A tyrosine on a helix near the target's C-terminus is the landmark of this site, lying between a stretch of polar side chains and a pair of isoleucines. The target is a ribosomal protein eL8/eL30/eS12/Gadd45 domain-containing protein from Spiruromorpha, possibly just one domain of it, and the binder is an 81-residue minibinder. Every structure here is computed and every outcome comes from comparing modelled interfaces, so nothing is measured.

Target sequence: MIKKIDGRFHSLTSTAKDADVAIIEFLKKVKKFQDRAWKKNPIKAKSKRRLVCGLREVRKHLSLETVCCVILANDIETDKSRIFLNSDTIDLTTDIDIIKEICSSKHIDILWTSSKRDLSKAVSKWPIVSAVAVLDYRGAEDAYSTAIQTFSNFMTYCRIADHIHQPSLFA

Starting binder: SEEERKVRKLKIRLKFFINVAEDLLGEYFSKSAKKFLKKLKKVKSIEEAKELKKEIEKRVKKVLKKTPNDGDLEILLEVFN

In silico complex, binder last:
Amino acid sequence: MIKKIDGRFHSLTSTAKDADVAIIEFLKKVKKFQDRAWKKNPIKAKSKRRLVCGLREVRKHLSLETVCCVILANDIETDKSRIFLNSDTIDLTTDIDIIKEICSSKHIDILWTSSKRDLSKAVSKWPIVSAVAVLDYRGAEDAYSTAIQTFSNFMTYCRIADHIHQPSLFA
Amino acid sequence: SEEERKVRKLKIRLKFFINVAEDLLGEYFSKSAKKFLKKLKKVKSIEEAKELKKEIEKRVKKVLKKTPNDGDLEILLEVFN
């Protein structure tokens, strides 16, 4: 859960937005390559997919195939996950928790976006998509590098903001 | 090209540092931050990026000497890694 932004840390919001933009541009580029492949040869494109969408599909492909990275929408955990985390009935076997565990053990990057609406628009899917796995991003390496760097900056600044608020508790 | 990729990565890193430094140092660095961000947009080579990095470091150290904040130096050094 992301803490509310302190008034002192004005750049935290813009740093988060820079990461969101870079992640969405990366996905749009990978989607564009997948669409071009589909137009040229639908049979080959179907068998050599670059993207899979949906929590269940992402979990399945993490178990069965090499996955380059996973993109998750952060707003799928806002209201409902906070309620379950504060109750005795926390479900530790949710698809999200399983995806996090597999990615950690296989060293697969997870990038979080702020909005599943923006994520869904980037991959042109109905209904709204909360998770995407990238199976192949060849041709989009620079866009991926920028997404990783800007997301890492955001996560670093989140840690800095947390440290300033409670530095002595863990010294 | 590889040089263009390296310059892009350096510029993203420097932009992040300038923004964090402005937040932590406040008004003692705000005018400098605007100046450095303008210079950063014009950087096209690794050498220019390294020279700008040195200018930023020098200014941050000068501000920290005038108005030391407990812990702010350690944080800025971590971001600059």

The tyrosine is target Y157. The binder's first helix runs across it, reaching from target D142 to the N-terminal segment around target S11, while its fourth helix meets target I160, H163 and I164. Each trial makes replacements in the incumbent, the best binder so far, and is compared with it.

## Trial 1

Q: Binder D72, in the fourth helix, only grazes target R8. Does D72F undermine what the incumbent already does well?

A: Yes, predicted binding is weaker. The new ring rests on target I164, but binder R5 stops packing against target D142, and binder L24 loses a backbone hydrogen bond to target R8. The added hydrophobic contact apparently fails to make up for these losses. The starting design remains the incumbent.

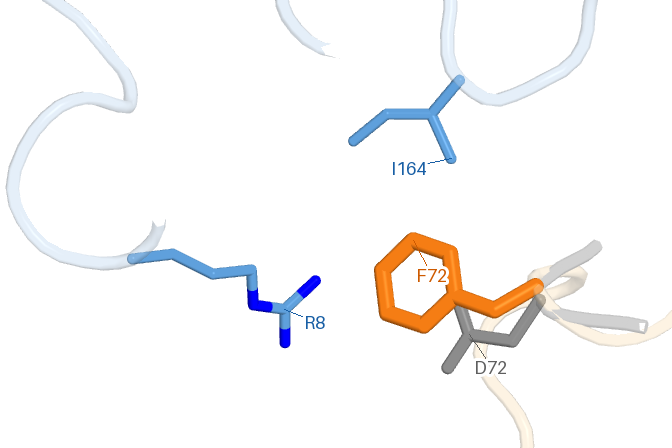
D72F near target R8 and I164, with the old side chain in gray, the new one in orange and target residues in blue. Throughout, dashed lines are the polar contacts of just the one model drawn; a bond that most other predictions lack is treated as absent in the text.

## Trial 2

Q: Binder K9, in the first helix, makes a backbone hydrogen bond to target Q149, and binder V79, in the fourth, leans on target I160. Does K9S/V79L gain or lose affinity?

A: It gains predicted affinity and becomes the incumbent, so both replacements carry forward. Binder S9 keeps the backbone bond and adds a side-chain hydrogen bond to target Q149, while binder L79 still meets target I160. A short hydroxyl suits a glutamine partner, and leucine offers more nonpolar surface, but the gain cannot be assigned to either alone.

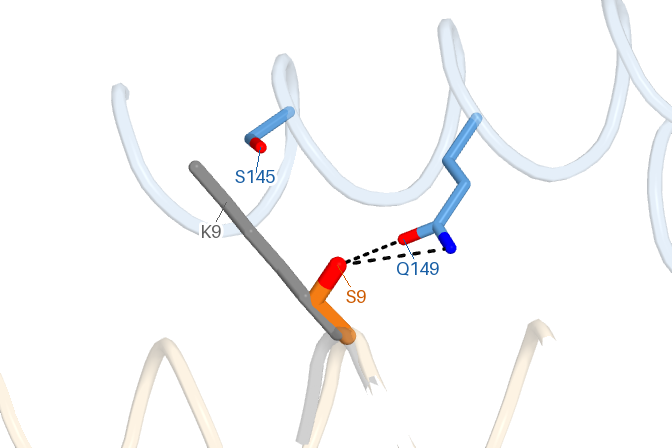
K9S beside target S145 and Q149.

## Trial 3

Q: Binder D23, in the first helix, nestles against target F9, H10, S11 and Y157, hydrogen bonding to the last two. Does D23E strengthen or weaken the complex?

A: It weakens the modelled complex and is dropped. Glutamate still hydrogen bonds to target S11 and Y157, and also to the backbone of target H10, but the close packing disappears. Despite a few new contacts elsewhere, binder K15 loses its salt bridge to target D18, and binder S9 its backbone bond to target Q149. The extra methylene probably holds the helix slightly out of place.

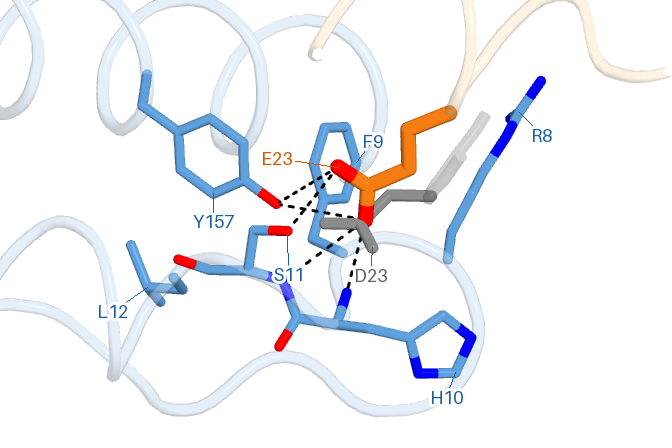
D23E among target F9, H10, S11 and Y157.

## Trial 4

Q: Binder L37, in the second helix, has no lasting contact with the target. If L37F is introduced, what happens to binding?

A: Predicted binding stays about where it is, and the incumbent is kept. Phenylalanine makes no consistent contact either, which probably explains why the larger side chain matters so little.

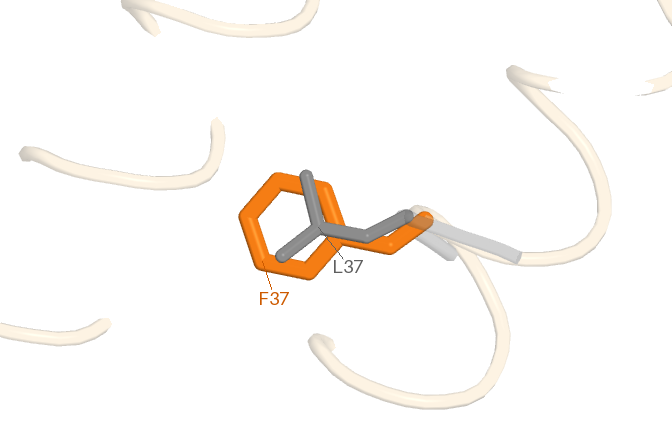
L37F, with no target residue near enough to be drawn.

## Trial 5

Q: Binder I12, in the first helix, lies against target T146 and Q149, and binder L79 against target I160. Where does I12G/L79V stand relative to the incumbent?

A: It falls far behind in predicted binding and is discarded. Glycine only brushes target Q149 and N153, while valine touches target T156 and I160. Binder L24 gains contact with target I164, but the salt bridge from binder K15 to target D18 is lost. Glycine removes packing surface and tends to loosen a helix, making it a plausible cause, though the return to valine may contribute.

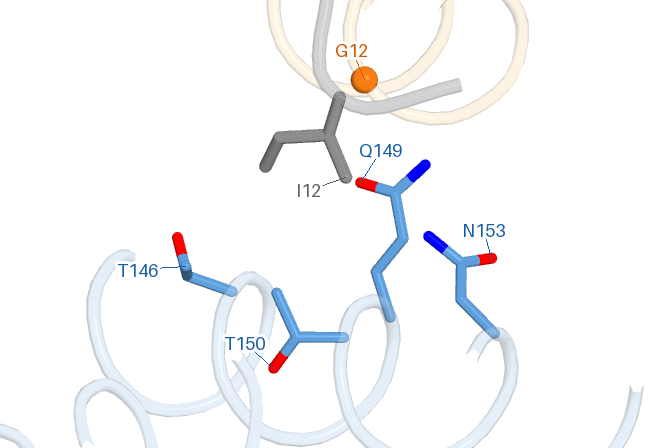
I12G facing target T146, Q149, T150 and N153.

## Trial 6

Q: Binder F16, in the first helix, sits among target T15, N153, T156 and Y157, and binder I75, in the fourth, touches target I160 and I164. Does F16L/I75L weaken the interaction?

A: Yes, the predicted interaction is far weaker, and neither replacement is kept. The variant has no reliable placement on the target, so new contacts cannot be read. Both positions stay hydrophobic, which suggests that shape matters at one or both.

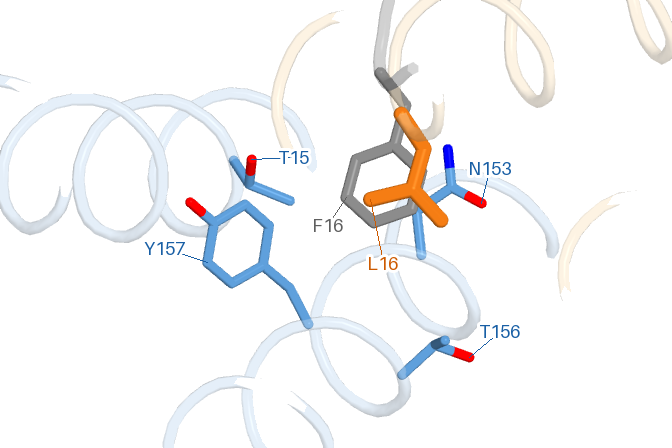
F16L among target T15, N153, T156 and Y157.

## Trial 7

Q: Binder I12 contacts target T146 and Q149, and binder V20, two turns along the helix, contacts target Y157. Does I12S/V20W undermine the incumbent's fit?

A: Yes, predicted binding drops sharply, with no convincing docked arrangement, and the incumbent stays. Serine may give up useful nonpolar surface, and tryptophan may be too bulky beside target Y157. This trial cannot separate the two.

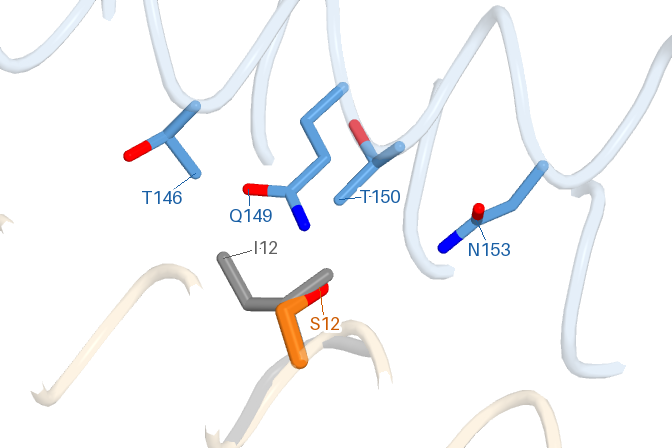
I12S near target T146, Q149, T150 and N153, with the variant overlaid on the incumbent's pose.

## Trial 8

Q: Binder F16 lies against target T15, N153, T156 and Y157. Does F16L on its own gain or lose affinity?

A: It loses a great deal of predicted affinity and is set aside. The binder's position again becomes uncertain. Leucine probably cannot match the broad, flat ring that touches both target T15 and the helix bearing Y157. F16L is therefore enough to account for the loss in trial 6, leaving the effect of I75L unknown.

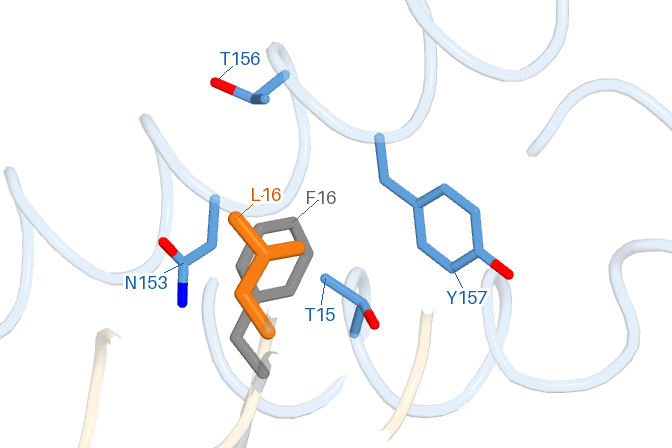
F16L beside target T15, N153, T156 and Y157.

## Trial 9

Q: Binder V20 rests on the side of target Y157. Does V20I strengthen or weaken the complex?

A: It greatly weakens the modelled complex, so valine stays. Isoleucine keeps the contact with target Y157 and reaches target I160, and binder L24 now touches target I164. These added contacts do not explain the loss. Tight space is one possibility, and would also fit the tryptophan variant in trial 7.

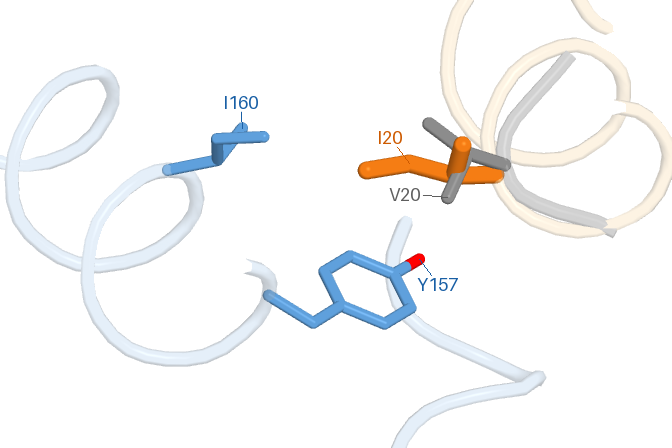
V20I next to target Y157 and I160.

## Trial 10

Q: Binder F16 touches target T15, N153, T156 and Y157, and binder L79 touches target I160. With F16Y/L79I, what happens to binding?

A: Predicted binding decreases steeply, no dependable pose emerges, and the pair is dropped. Tyrosine keeps the ring but adds a hydroxyl that may find neither room nor a partner. The altered branching at binder position 79 could also be responsible.

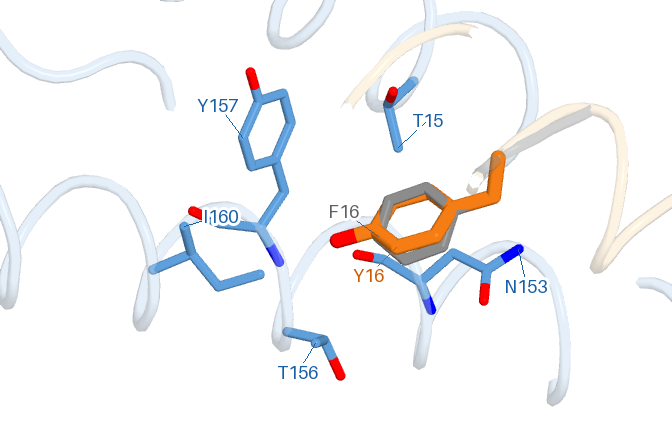
F16Y near target T15, N153, T156, Y157 and I160, with the variant overlaid on the incumbent's pose.

## Trial 11

Q: Binder R5, early in the first helix, lies against target D142 and forms a salt bridge with it. Where does R5Y stand relative to the incumbent?

A: It stands behind in predicted binding and is not kept. Tyrosine touches target D142 and S145 but cannot form the salt bridge. Beside an acidic residue, a ring seems a poor substitute for a positive charge.

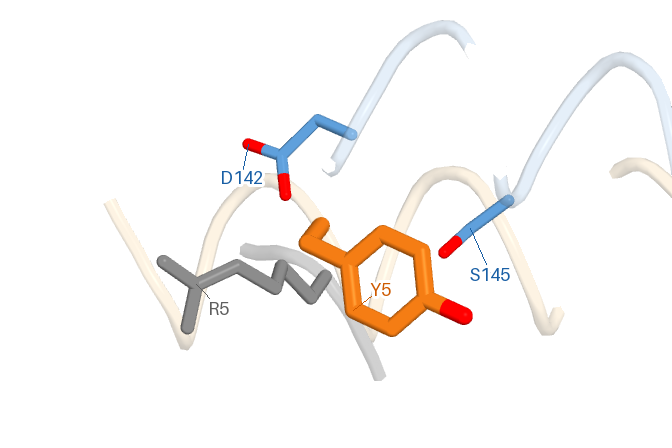
R5Y beside target D142 and S145.

## Trial 12

Q: Binder F16 contacts target T15, N153, T156 and Y157, and in the incumbent binder D72 forms a salt bridge with target R8. Does F16L/D72F weaken the interaction?

A: Yes, the predicted interaction is much weaker, the binding geometry is unresolved, and the incumbent holds. Each replacement has already fared worse alone, and a ring added to the fourth helix does not appear to compensate for the one removed from the first.

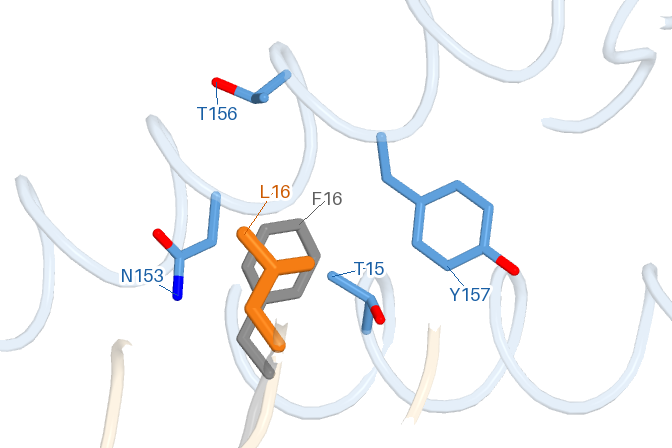
F16L with target T15, N153, T156 and Y157 around it.

## Trial 13

Q: The binder's own R8, in the first helix, forms a salt bridge with target D142. Does R8K undermine what the incumbent does well?

A: No, it keeps pace in predicted binding, and the incumbent is retained. Lysine gives up the bridge and settles against target T146. That bridge seems dispensable, perhaps because binder R5 already pairs with the same aspartate.

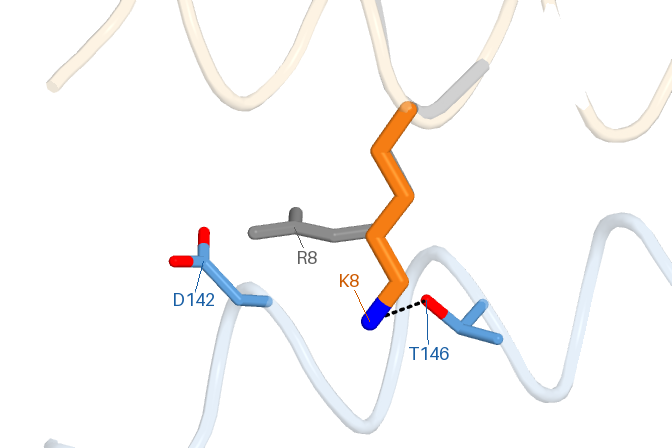
R8K near target D142 and T146.

## Trial 14

Q: Binder R13, in the first helix, makes only glancing contact with target Q149. Does R13D gain or lose affinity?

A: It gains predicted affinity and becomes the incumbent. Aspartate hydrogen bonds to target Q149 and N153, whose amides are natural donors for a short carboxylate. These bonds apparently outweigh the loss of the bridge between binder R8 and target D142, and of the contact between binder F16 and target T156.

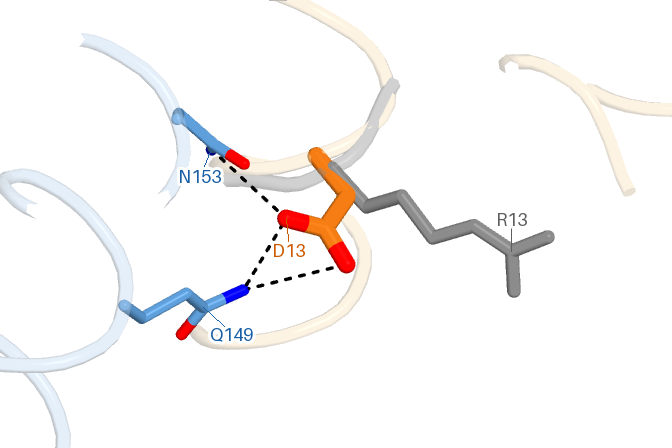
R13D facing target Q149 and N153.

## Trial 15

Q: Binder F16 now lies against target T15, N153 and Y157. Does F16S strengthen or weaken the complex?

A: It weakens the modelled complex severely and is discarded. The binder shifts, with serine hydrogen bonding to target Q149, S152 and N153. Binder R5 moves its packing from target D142 to H107, binder I12 meets target I148, and binder S9 loses its bonds to target Q149. As with the leucine and tyrosine variants, the likely lesson is that phenylalanine's particular fit holds the helix in place.

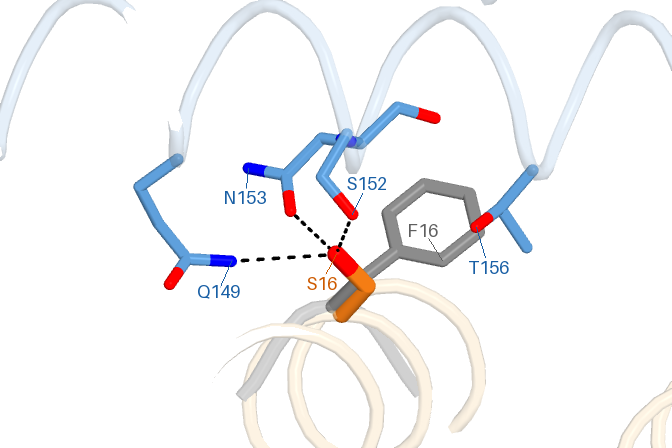
F16S near target Q149, S152, N153 and T156, with the incumbent overlaid on the variant's pose.

## Trial 16

Q: Binder K15, in the first helix, forms a salt bridge with target D18. If K15L is introduced, what happens to binding?

A: Predicted binding decreases greatly, leaving no trustworthy placement, so lysine stays. Leucine cannot pair with aspartate, and this charge pair may help fasten the binder to the target's N-terminal helix.

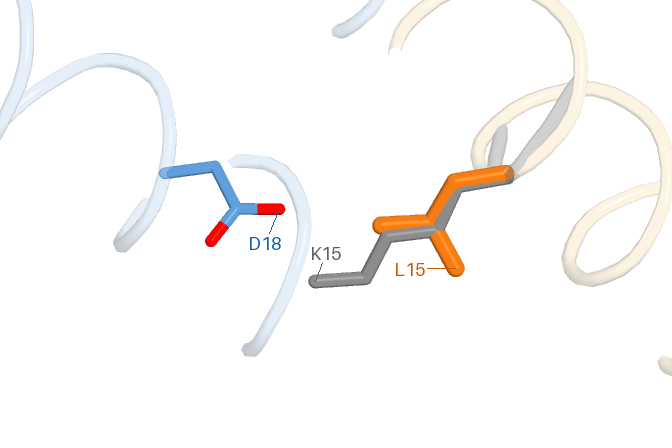
K15L near target D18, with the variant overlaid on the incumbent's pose.

## What the target wants

The best design overall comes from trial 14 and carries K9S/R13D/V79L. Its predicted binding is far better than that of the starting design, and its interface is modelled with confidence.

Final binder: SEEERKVRSLKIDLKFFINVAEDLLGEYFSKSAKKFLKKLKKVKSIEEAKELKKEIEKRVKKVLKKTPNDGDLEILLELFN

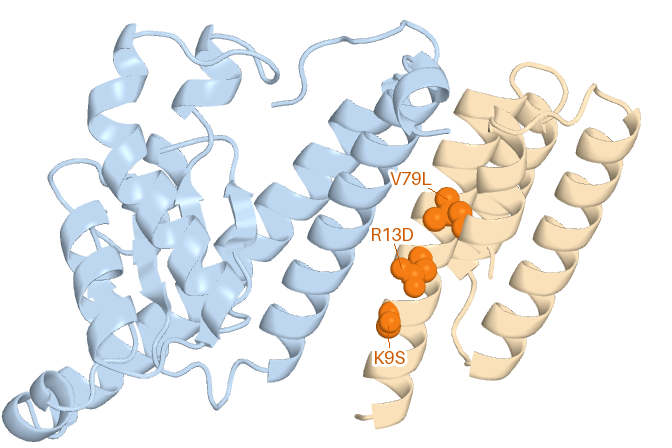
The final complex, with the target in pale blue, the binder in pale orange and the side chains that differ from the start as orange spheres.

The predictions favor an interface carried by the binder's first helix. At its center, they favor phenylalanine at binder position 16, against target T15, N153 and Y157, and a compact valine at 20. Binder D23 supplies a short carboxylate for target S11 and Y157, and binder D13 supplies another for target Q149 and N153. Binder S9 also bonds to target Q149, and binder I12 packs against it, though both were only changed alongside other positions.

Positive charges are favored at binder positions 15 and 5, opposite target D18 and D142, while position 8 accepts either arginine or lysine. In the fourth helix, binder I75 provides hydrophobic contact with target I160 and H163. Binder L79 is carried along without a clear contact in the final model, and its separate value is unknown.

The predictions argue against replacing binder F16, enlarging V20, lengthening D23, removing the charge from K15 or R5, or putting phenylalanine at 72. Variants that shrink binder I12 also fare poorly. Extra hydrophobic contact is no guarantee of improvement here, and the one replacement that helps on its own puts a short hydrogen-bond acceptor opposite the target's amides.